The target is a Roadblock/LAMTOR2 domain-containing protein from Agaricomycetes.

Target sequence: MPAELEQTLSMLSAHRSVLGYILLSRGEQVSIIRHSGVVFEGDQGKKYAAVIRRIVESVQTGLEEDSIRFMRIRTKRHELMISPDQRYLLAVLHDPAI

Starting nanobody sequence: QVQLQESGGGLVQPGGSLRLSCAASGFTSGPYLDSWVRQAPGEGREWVSSIWWDGGSAYYADSVKGRFTIARDNVKNTLYLLMDSLKSDDTAVYYCARVVLGEIAVSWGQGTQVTVSS

Here is the predicted structure of the unmutated complex.
Amino acid sequence: MPAELEQTLSMLSAHRSVLGYILLSRGEQVSIIRHSGVVFEGDQGKKYAAVIRRIVESVQTGLEEDSIRFMRIRTKRHELMISPDQRYLLAVLHDPAI
Amino acid sequence: QVQLQESGGGLVQPGGSLRLSCAASGFTSGPYLDSWVRQAPGEGREWVSSIWWDGGSAYYADSVKGRFTIARDNVKNTLYLLMDSLKSDDTAVYYCARVVLGEIAVSWGQGTQVTVSS
Repeated sequence: MPAELEQTLSMLSAHRSVLGYILLSRGEQVSIIRHSGVVFEGDQGKKYAAVIRRIVESVQTGLEEDSIRFMRIRTKRHELMISPDQRYLLAVLHDPAI
Repeated sequence: QVQLQESGGGLVQPGGSLRLSCAASGFTSGPYLDSWVRQAPGEGREWVSSIWWDGGSAYYADSVKGRFTIARDNVKNTLYLLMDSLKSDDTAVYYCARVVLGEIAVSWGQGTQVTVSS
């Protein structure tokens, strides 16, 4: 993994509010490139990956030619920030109250 | 894309205070996390503090907690580090950095020297 990408993800993980992140490839088949935090491990991580990709694709379909810069999904306990770009989907789960 | 420039470093006695500034120029789209990172001579980089772009949570390394405060001025697009009760161990070059989530990239400033010496 490129050193700059590694440094970027490491800096995100250092922030105490960050419960975890998941970095996904874009393409026909979802692939978890990297993850952090127990919330994104194992089968739960795979479920998150599939759901996040589906949400982004569904919203993008509704926007047609416009494109998503950033999505923020606030739940009862947490906030999921999703930042798509051309090759990756980065999702960060954090506690906005801390 | 974004350019970061630190200022406010200098020589200070133990127990003293300094305010570092990090001016950001250029546009940053989407969420970002701003951080202060320091590097003492002959050592690796040490994370000091971070704050989200919307002024939400701020976090501190245990070594500076209670002595340092991170803050943002979104009108001036400037990040601050208020350092109180400085110790000789705080001597380092202090860098600001911005992690932009949508680009999965980090931009670094060039650093400002802080020297704490009696």

All structures and outcomes here are computed predictions, untested in the laboratory.

What does V106L do in the binder's CDR3, where valine touches target Q7? The mutant comes out ahead in the prediction and becomes the running best. Leucine also reaches T8 and M11 on the same target helix, and this extra packing probably outweighs the lost hydrogen bond from binder W108 to Q7.

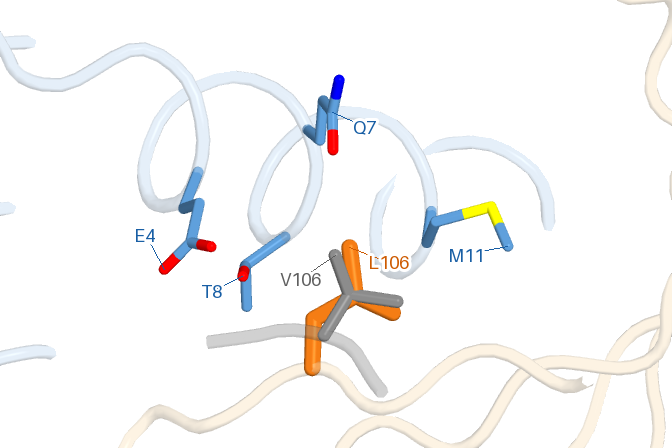
V106L beside target Q7, T8 and M11, with the old side chain gray, the new one orange and target residues blue. Dashes in these pictures mark polar contacts in a single prediction; the text follows the consensus of the predictions, so the two can differ.

How does S57N+E103Y+I104N fare? Binder S57 hydrogen-bonds with target H15 and I98, E103 forms a salt bridge with target R69, and I104 rests on target S83 and L90. The mutant falls far behind, with no reliable binding pose. Losing the charge pair or the hydrophobic contact could be responsible, but the mutations cannot be separated.

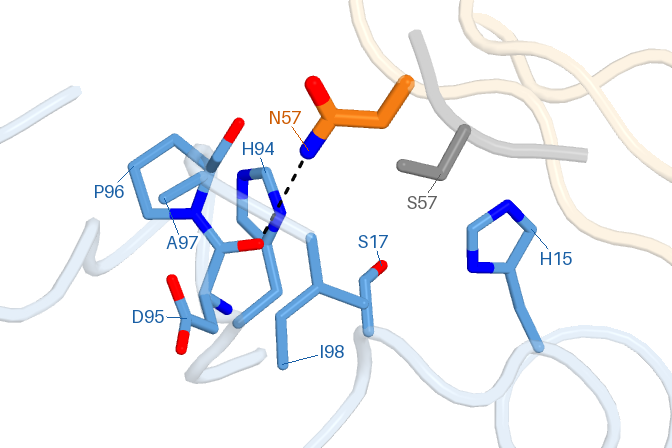
S57N near target H15, S17 and I98.

What about L106Q, replacing the leucine that lies against target Q7, T8 and M11? It is expected to hurt. Glutamine keeps only M11, and contacts shift elsewhere. A polar amide seems to cover this helical surface less well than leucine.

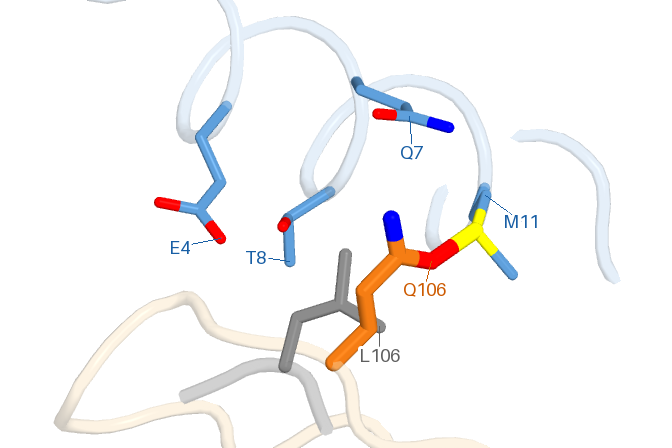
L106Q beside target Q7, T8 and M11.

What happens with L33I+L101N+L106V? Binder L33 touches target L12 and H15, L101 meets target L12, F70 and M81, and L106 lies along target Q7, T8 and M11. The prediction puts this mutant far behind and finds no dependable pose. Asparagine in a hydrophobic patch is a likely cause, though the earlier gain at 106 is also undone.

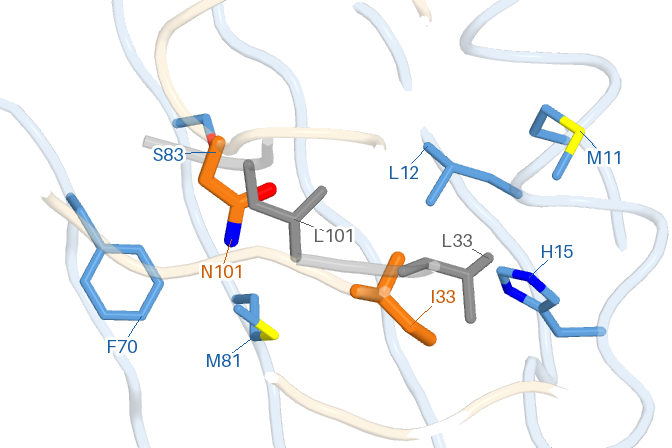
L101N and L33I among target L12, H15, F70 and M81.

How does S35I+S50Y+A105S compare? Binder S50 sits against target H15, while S35 and A105 only graze target M11 and T8, respectively. It comes out behind. I35 packs against target M11, and Y50 hydrogen-bonds to the target backbone at A14 and R16, but binder V99 loses target T8, M11 and L12. The added bulk may lift CDR3 off the helix.

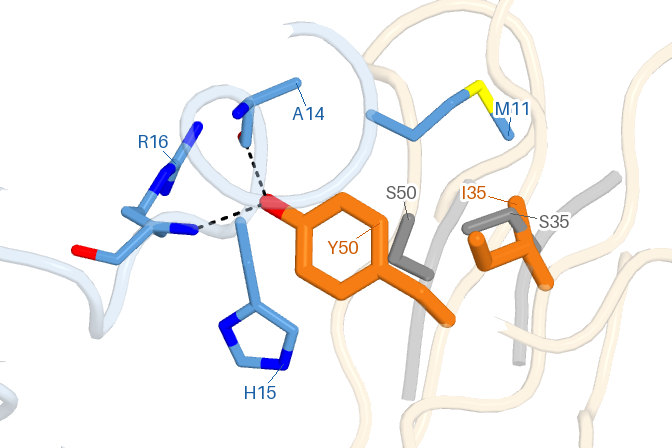
S50Y and S35I near target M11, A14, H15 and R16.

What does I104T do where isoleucine meets target S83 and L90? It is expected to hurt badly, leaving no trustworthy pose. Threonine is also branched but is smaller and carries a hydroxyl, suggesting that this site needs a nonpolar surface.

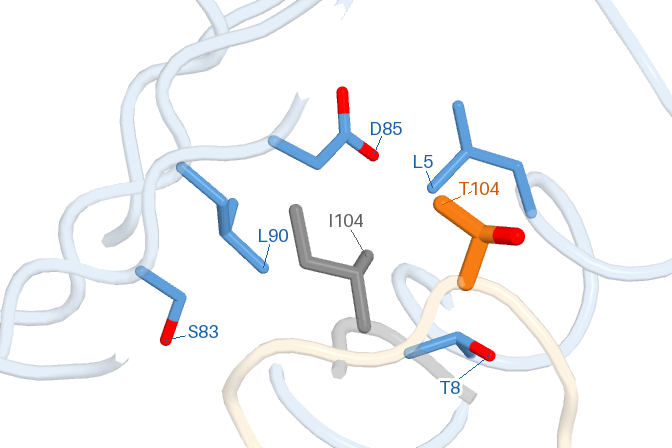
I104T near target L5, S83 and L90.

What about L101K, at the leucine that contacts target L12, F70 and M81 and hydrogen-bonds through its backbone to target S83? The mutant lands far behind and cannot be placed with confidence. Burying a charge among hydrophobic side chains is probably costly.

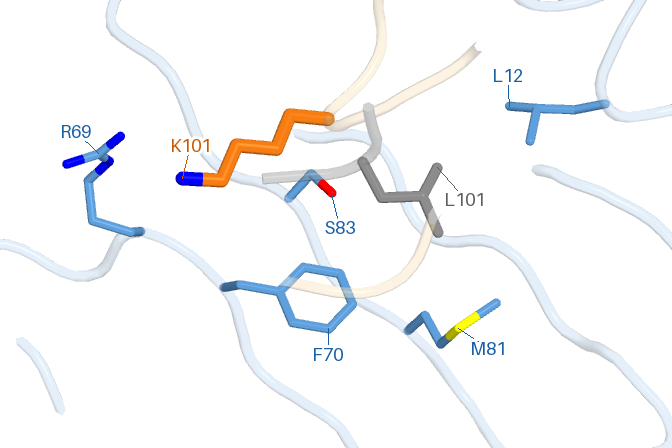
L101K, laid onto the earlier pose, near target L12, R69, F70 and M81.

How does V99L fare, with valine sitting against target T8, M11 and L12? It trails by a wide margin, and no convincing complex emerges. Both residues are hydrophobic, so leucine's size or branching is the likely problem.

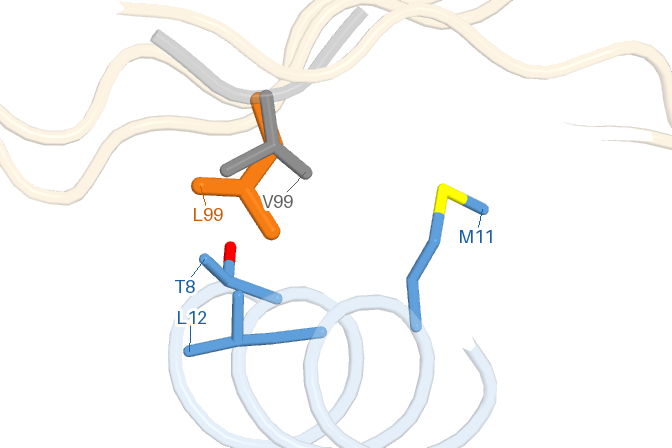
V99L beside target T8, M11 and L12.

What follows from W52Y in CDR2, where tryptophan covers target H15, V18 and M81 and hydrogen-bonds to target S17? The mutation is expected to hurt. The pose shifts, with tyrosine keeping H15 and hydrogen-bonding to the backbone of target M11. The smaller ring apparently cannot span the same site.

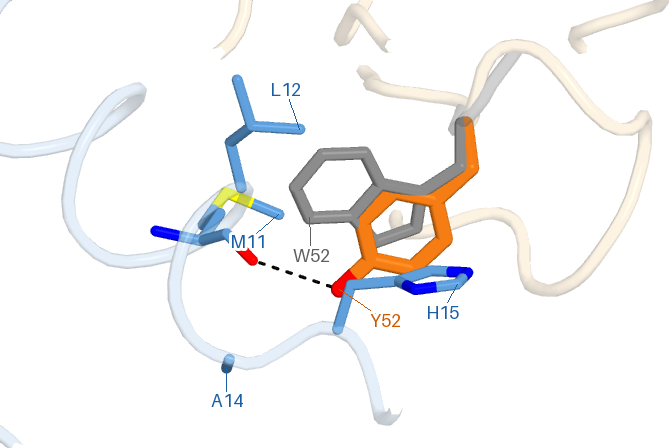
W52Y near target M11 and H15, with the old binder laid onto the new pose.

And W52S, at the same tryptophan beside target H15, S17, V18 and M81? This mutant comes out far behind, without a reliable pose. Serine fares worse than tyrosine, consistent with a need for a broad aromatic surface.

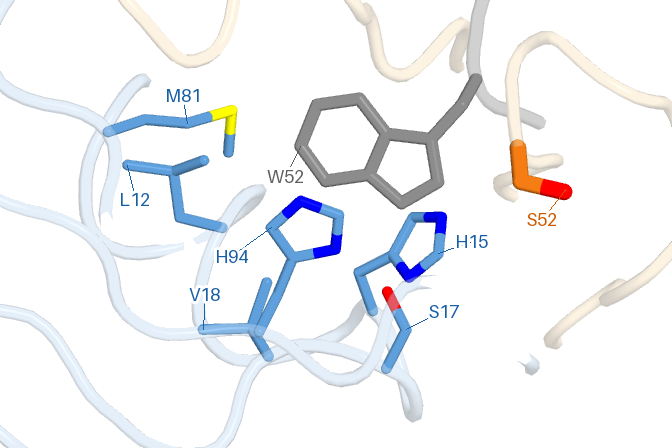
W52S near target H15, S17, V18 and M81.

What does S29F+L33Q+G102A do? Binder S29 hydrogen-bonds to target R69, L33 touches target L12 and H15, and G102 brushes target R69, F70 and S83. The combination is expected to hurt greatly, and its pose is uncertain. Polarity at 33 or added bulk at the other sites could be to blame.

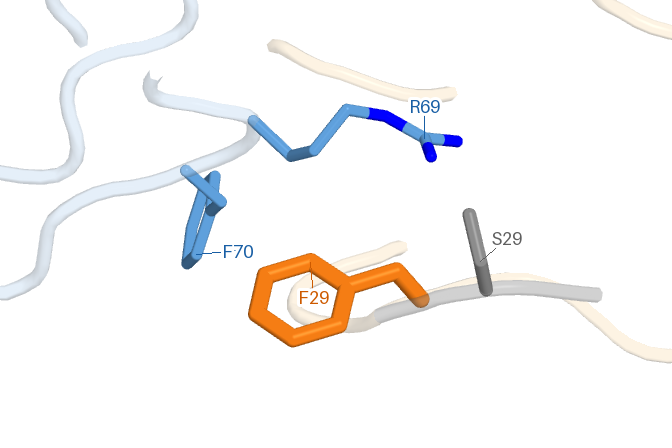
S29F, laid onto the earlier pose, beside target R69 and F70.

How about S57F, where serine hydrogen-bonds with target H15 and the backbone of target I98? It comes out behind in the prediction. Phenylalanine rests on target P96 and A97 instead, and other contacts disappear, including binder L33 with target L12. The ring's packing seems a poor trade for the hydrogen bonds.

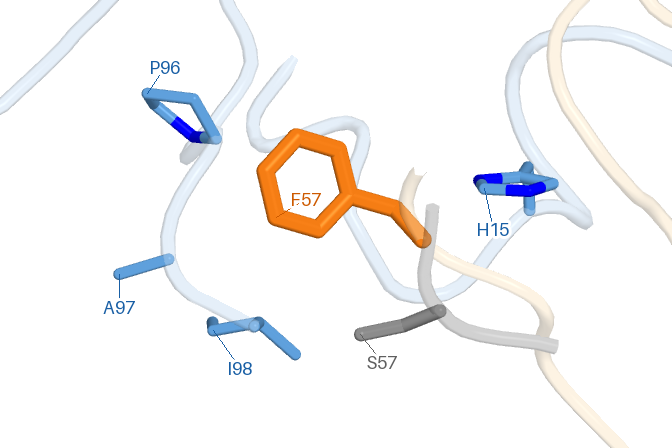
S57F near target H15, P96, A97 and I98.

What happens with G102D, where glycine lightly touches target R69, F70 and S83? The mutant falls behind. Aspartate forms a salt bridge with R69, but binder L101 and I104 lose their contacts with S83. A side chain here may nudge CDR3 away from that strand.

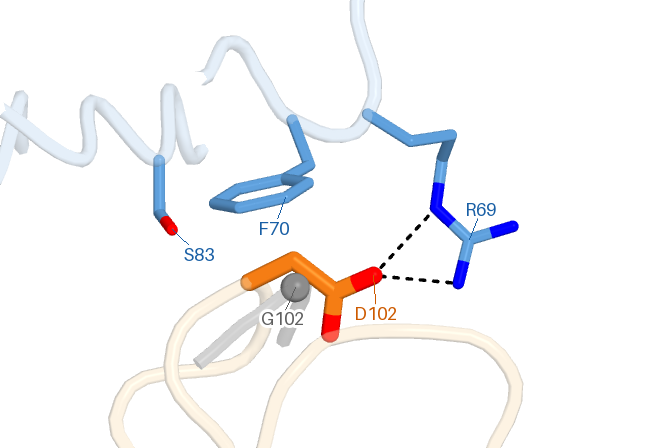
G102D beside target R69, F70 and S83.

How does S29I+S57E+L106Y compare? Binder S29 hydrogen-bonds to target R69, S57 to target H15 and I98, and L106 covers target Q7, T8 and M11. It ends up far behind, with no credible pose. Lost serine hydrogen bonds or crowding by tyrosine might explain this, but no mutation is isolated.

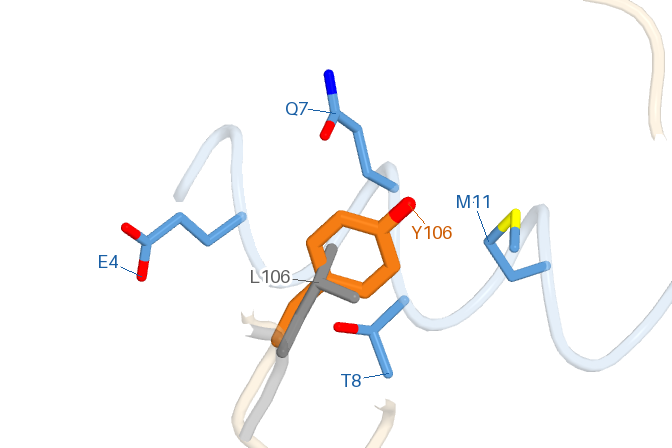
L106Y near target E4, Q7, T8 and M11.

What about G102L, at the glycine skimming target R69, F70 and S83? It is expected to hurt. Leucine leans on R69, while binder L101 and I104 again let go of S83. Since charged and hydrophobic replacements share this effect, glycine's small size or flexibility probably matters.

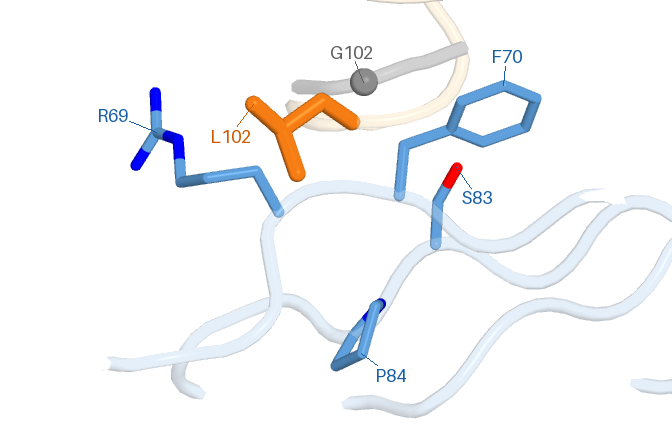
G102L beside target R69, F70, S83 and P84.

What does Y59N do in CDR2, where tyrosine lies against target H15 and R16? It comes out ahead and joins V106L in the running best. Asparagine keeps both neighbors, while binder K65 approaches the like-charged R16 and binder S29 loses its hydrogen bond to target R69. These contacts do not explain the gain.

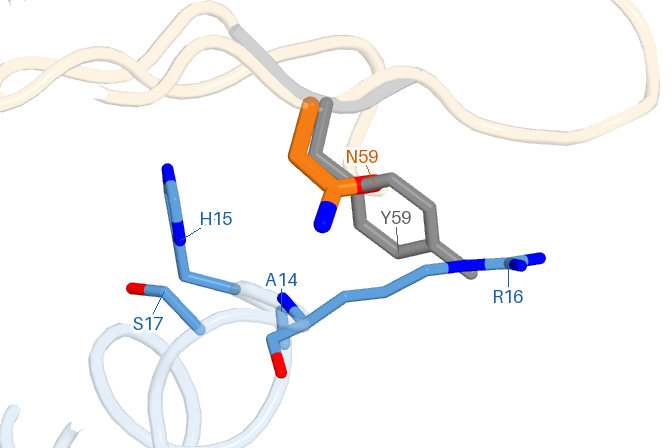
Y59N beside target H15, R16 and S17.

How does S29D+L33I+I104V fare? Binder S29 now only grazes target R69, L33 touches target L12 and H15, and I104 meets target S83, D85 and L90. The combination is expected to help and becomes the running best. D29 forms a salt bridge with R69, I33 keeps only H15, and V104 settles among target L5, T8, L9, Y88 and L90. Binder V99 and L101 lose target L12. The charge pair and reseated valine may drive the gain, though no single mutation can be credited.

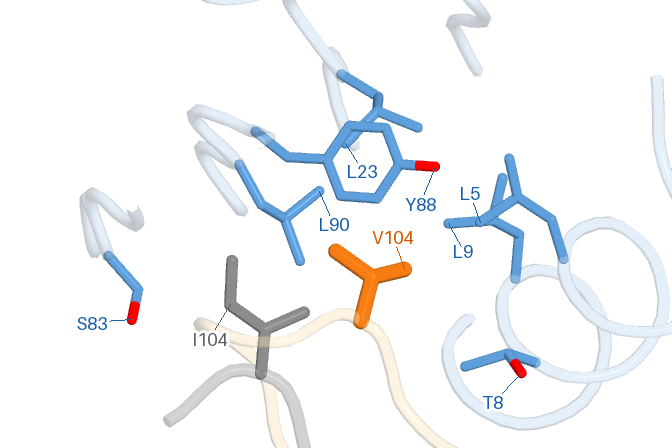
I104V among target L5, T8, L9, Y88 and L90.

Which design is best overall? It carries S29D+L33I+Y59N+I104V+V106L and comes out far ahead of the start, with a confidently predicted interface.

Final sequence: QVQLQESGGGLVQPGGSLRLSCAASGFTDGPYIDSWVRQAPGEGREWVSSIWWDGGSANYADSVKGRFTIARDNVKNTLYLLMDSLKSDDTAVYYCARVVLGEVALSWGQGTQVTVSS

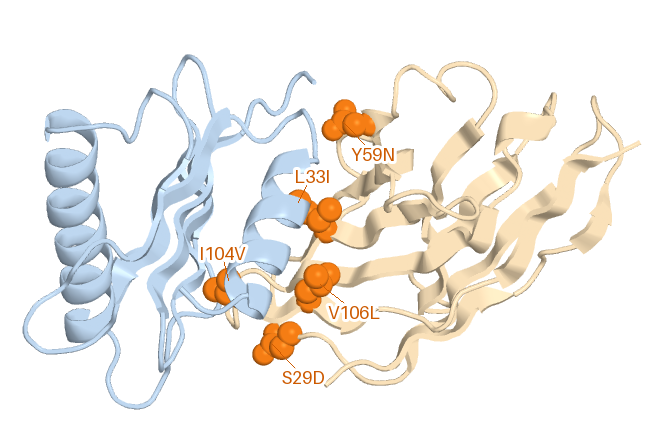
The final complex, with the target pale blue, the binder pale orange and side chains that differ from the start as orange spheres.

What does this target want from a binder? The predictions favor closely fitted hydrophobic side chains in CDR3: valine at 99 against target T8 and M11, leucine at 101 against target L90 and V92, valine at 104 between the target's helix and strand, and leucine at 106 along target Q7 and T8. Glycine is preferred at binder position 102.

In CDR2, they favor tryptophan at 52 over target H15, V18 and M81, with small polar residues at binder positions 50, 57 and 59 hydrogen-bonding to the target's H15 loop. In the best model, binder D29 and D54 also pair with target R69 and R72.

They disfavor charge at binder position 101, polar replacements at 104 and 106, extra bulk at 57, 99 and 102, and a smaller side chain at 52. A new contact seems to be of little use when it unseats better ones nearby.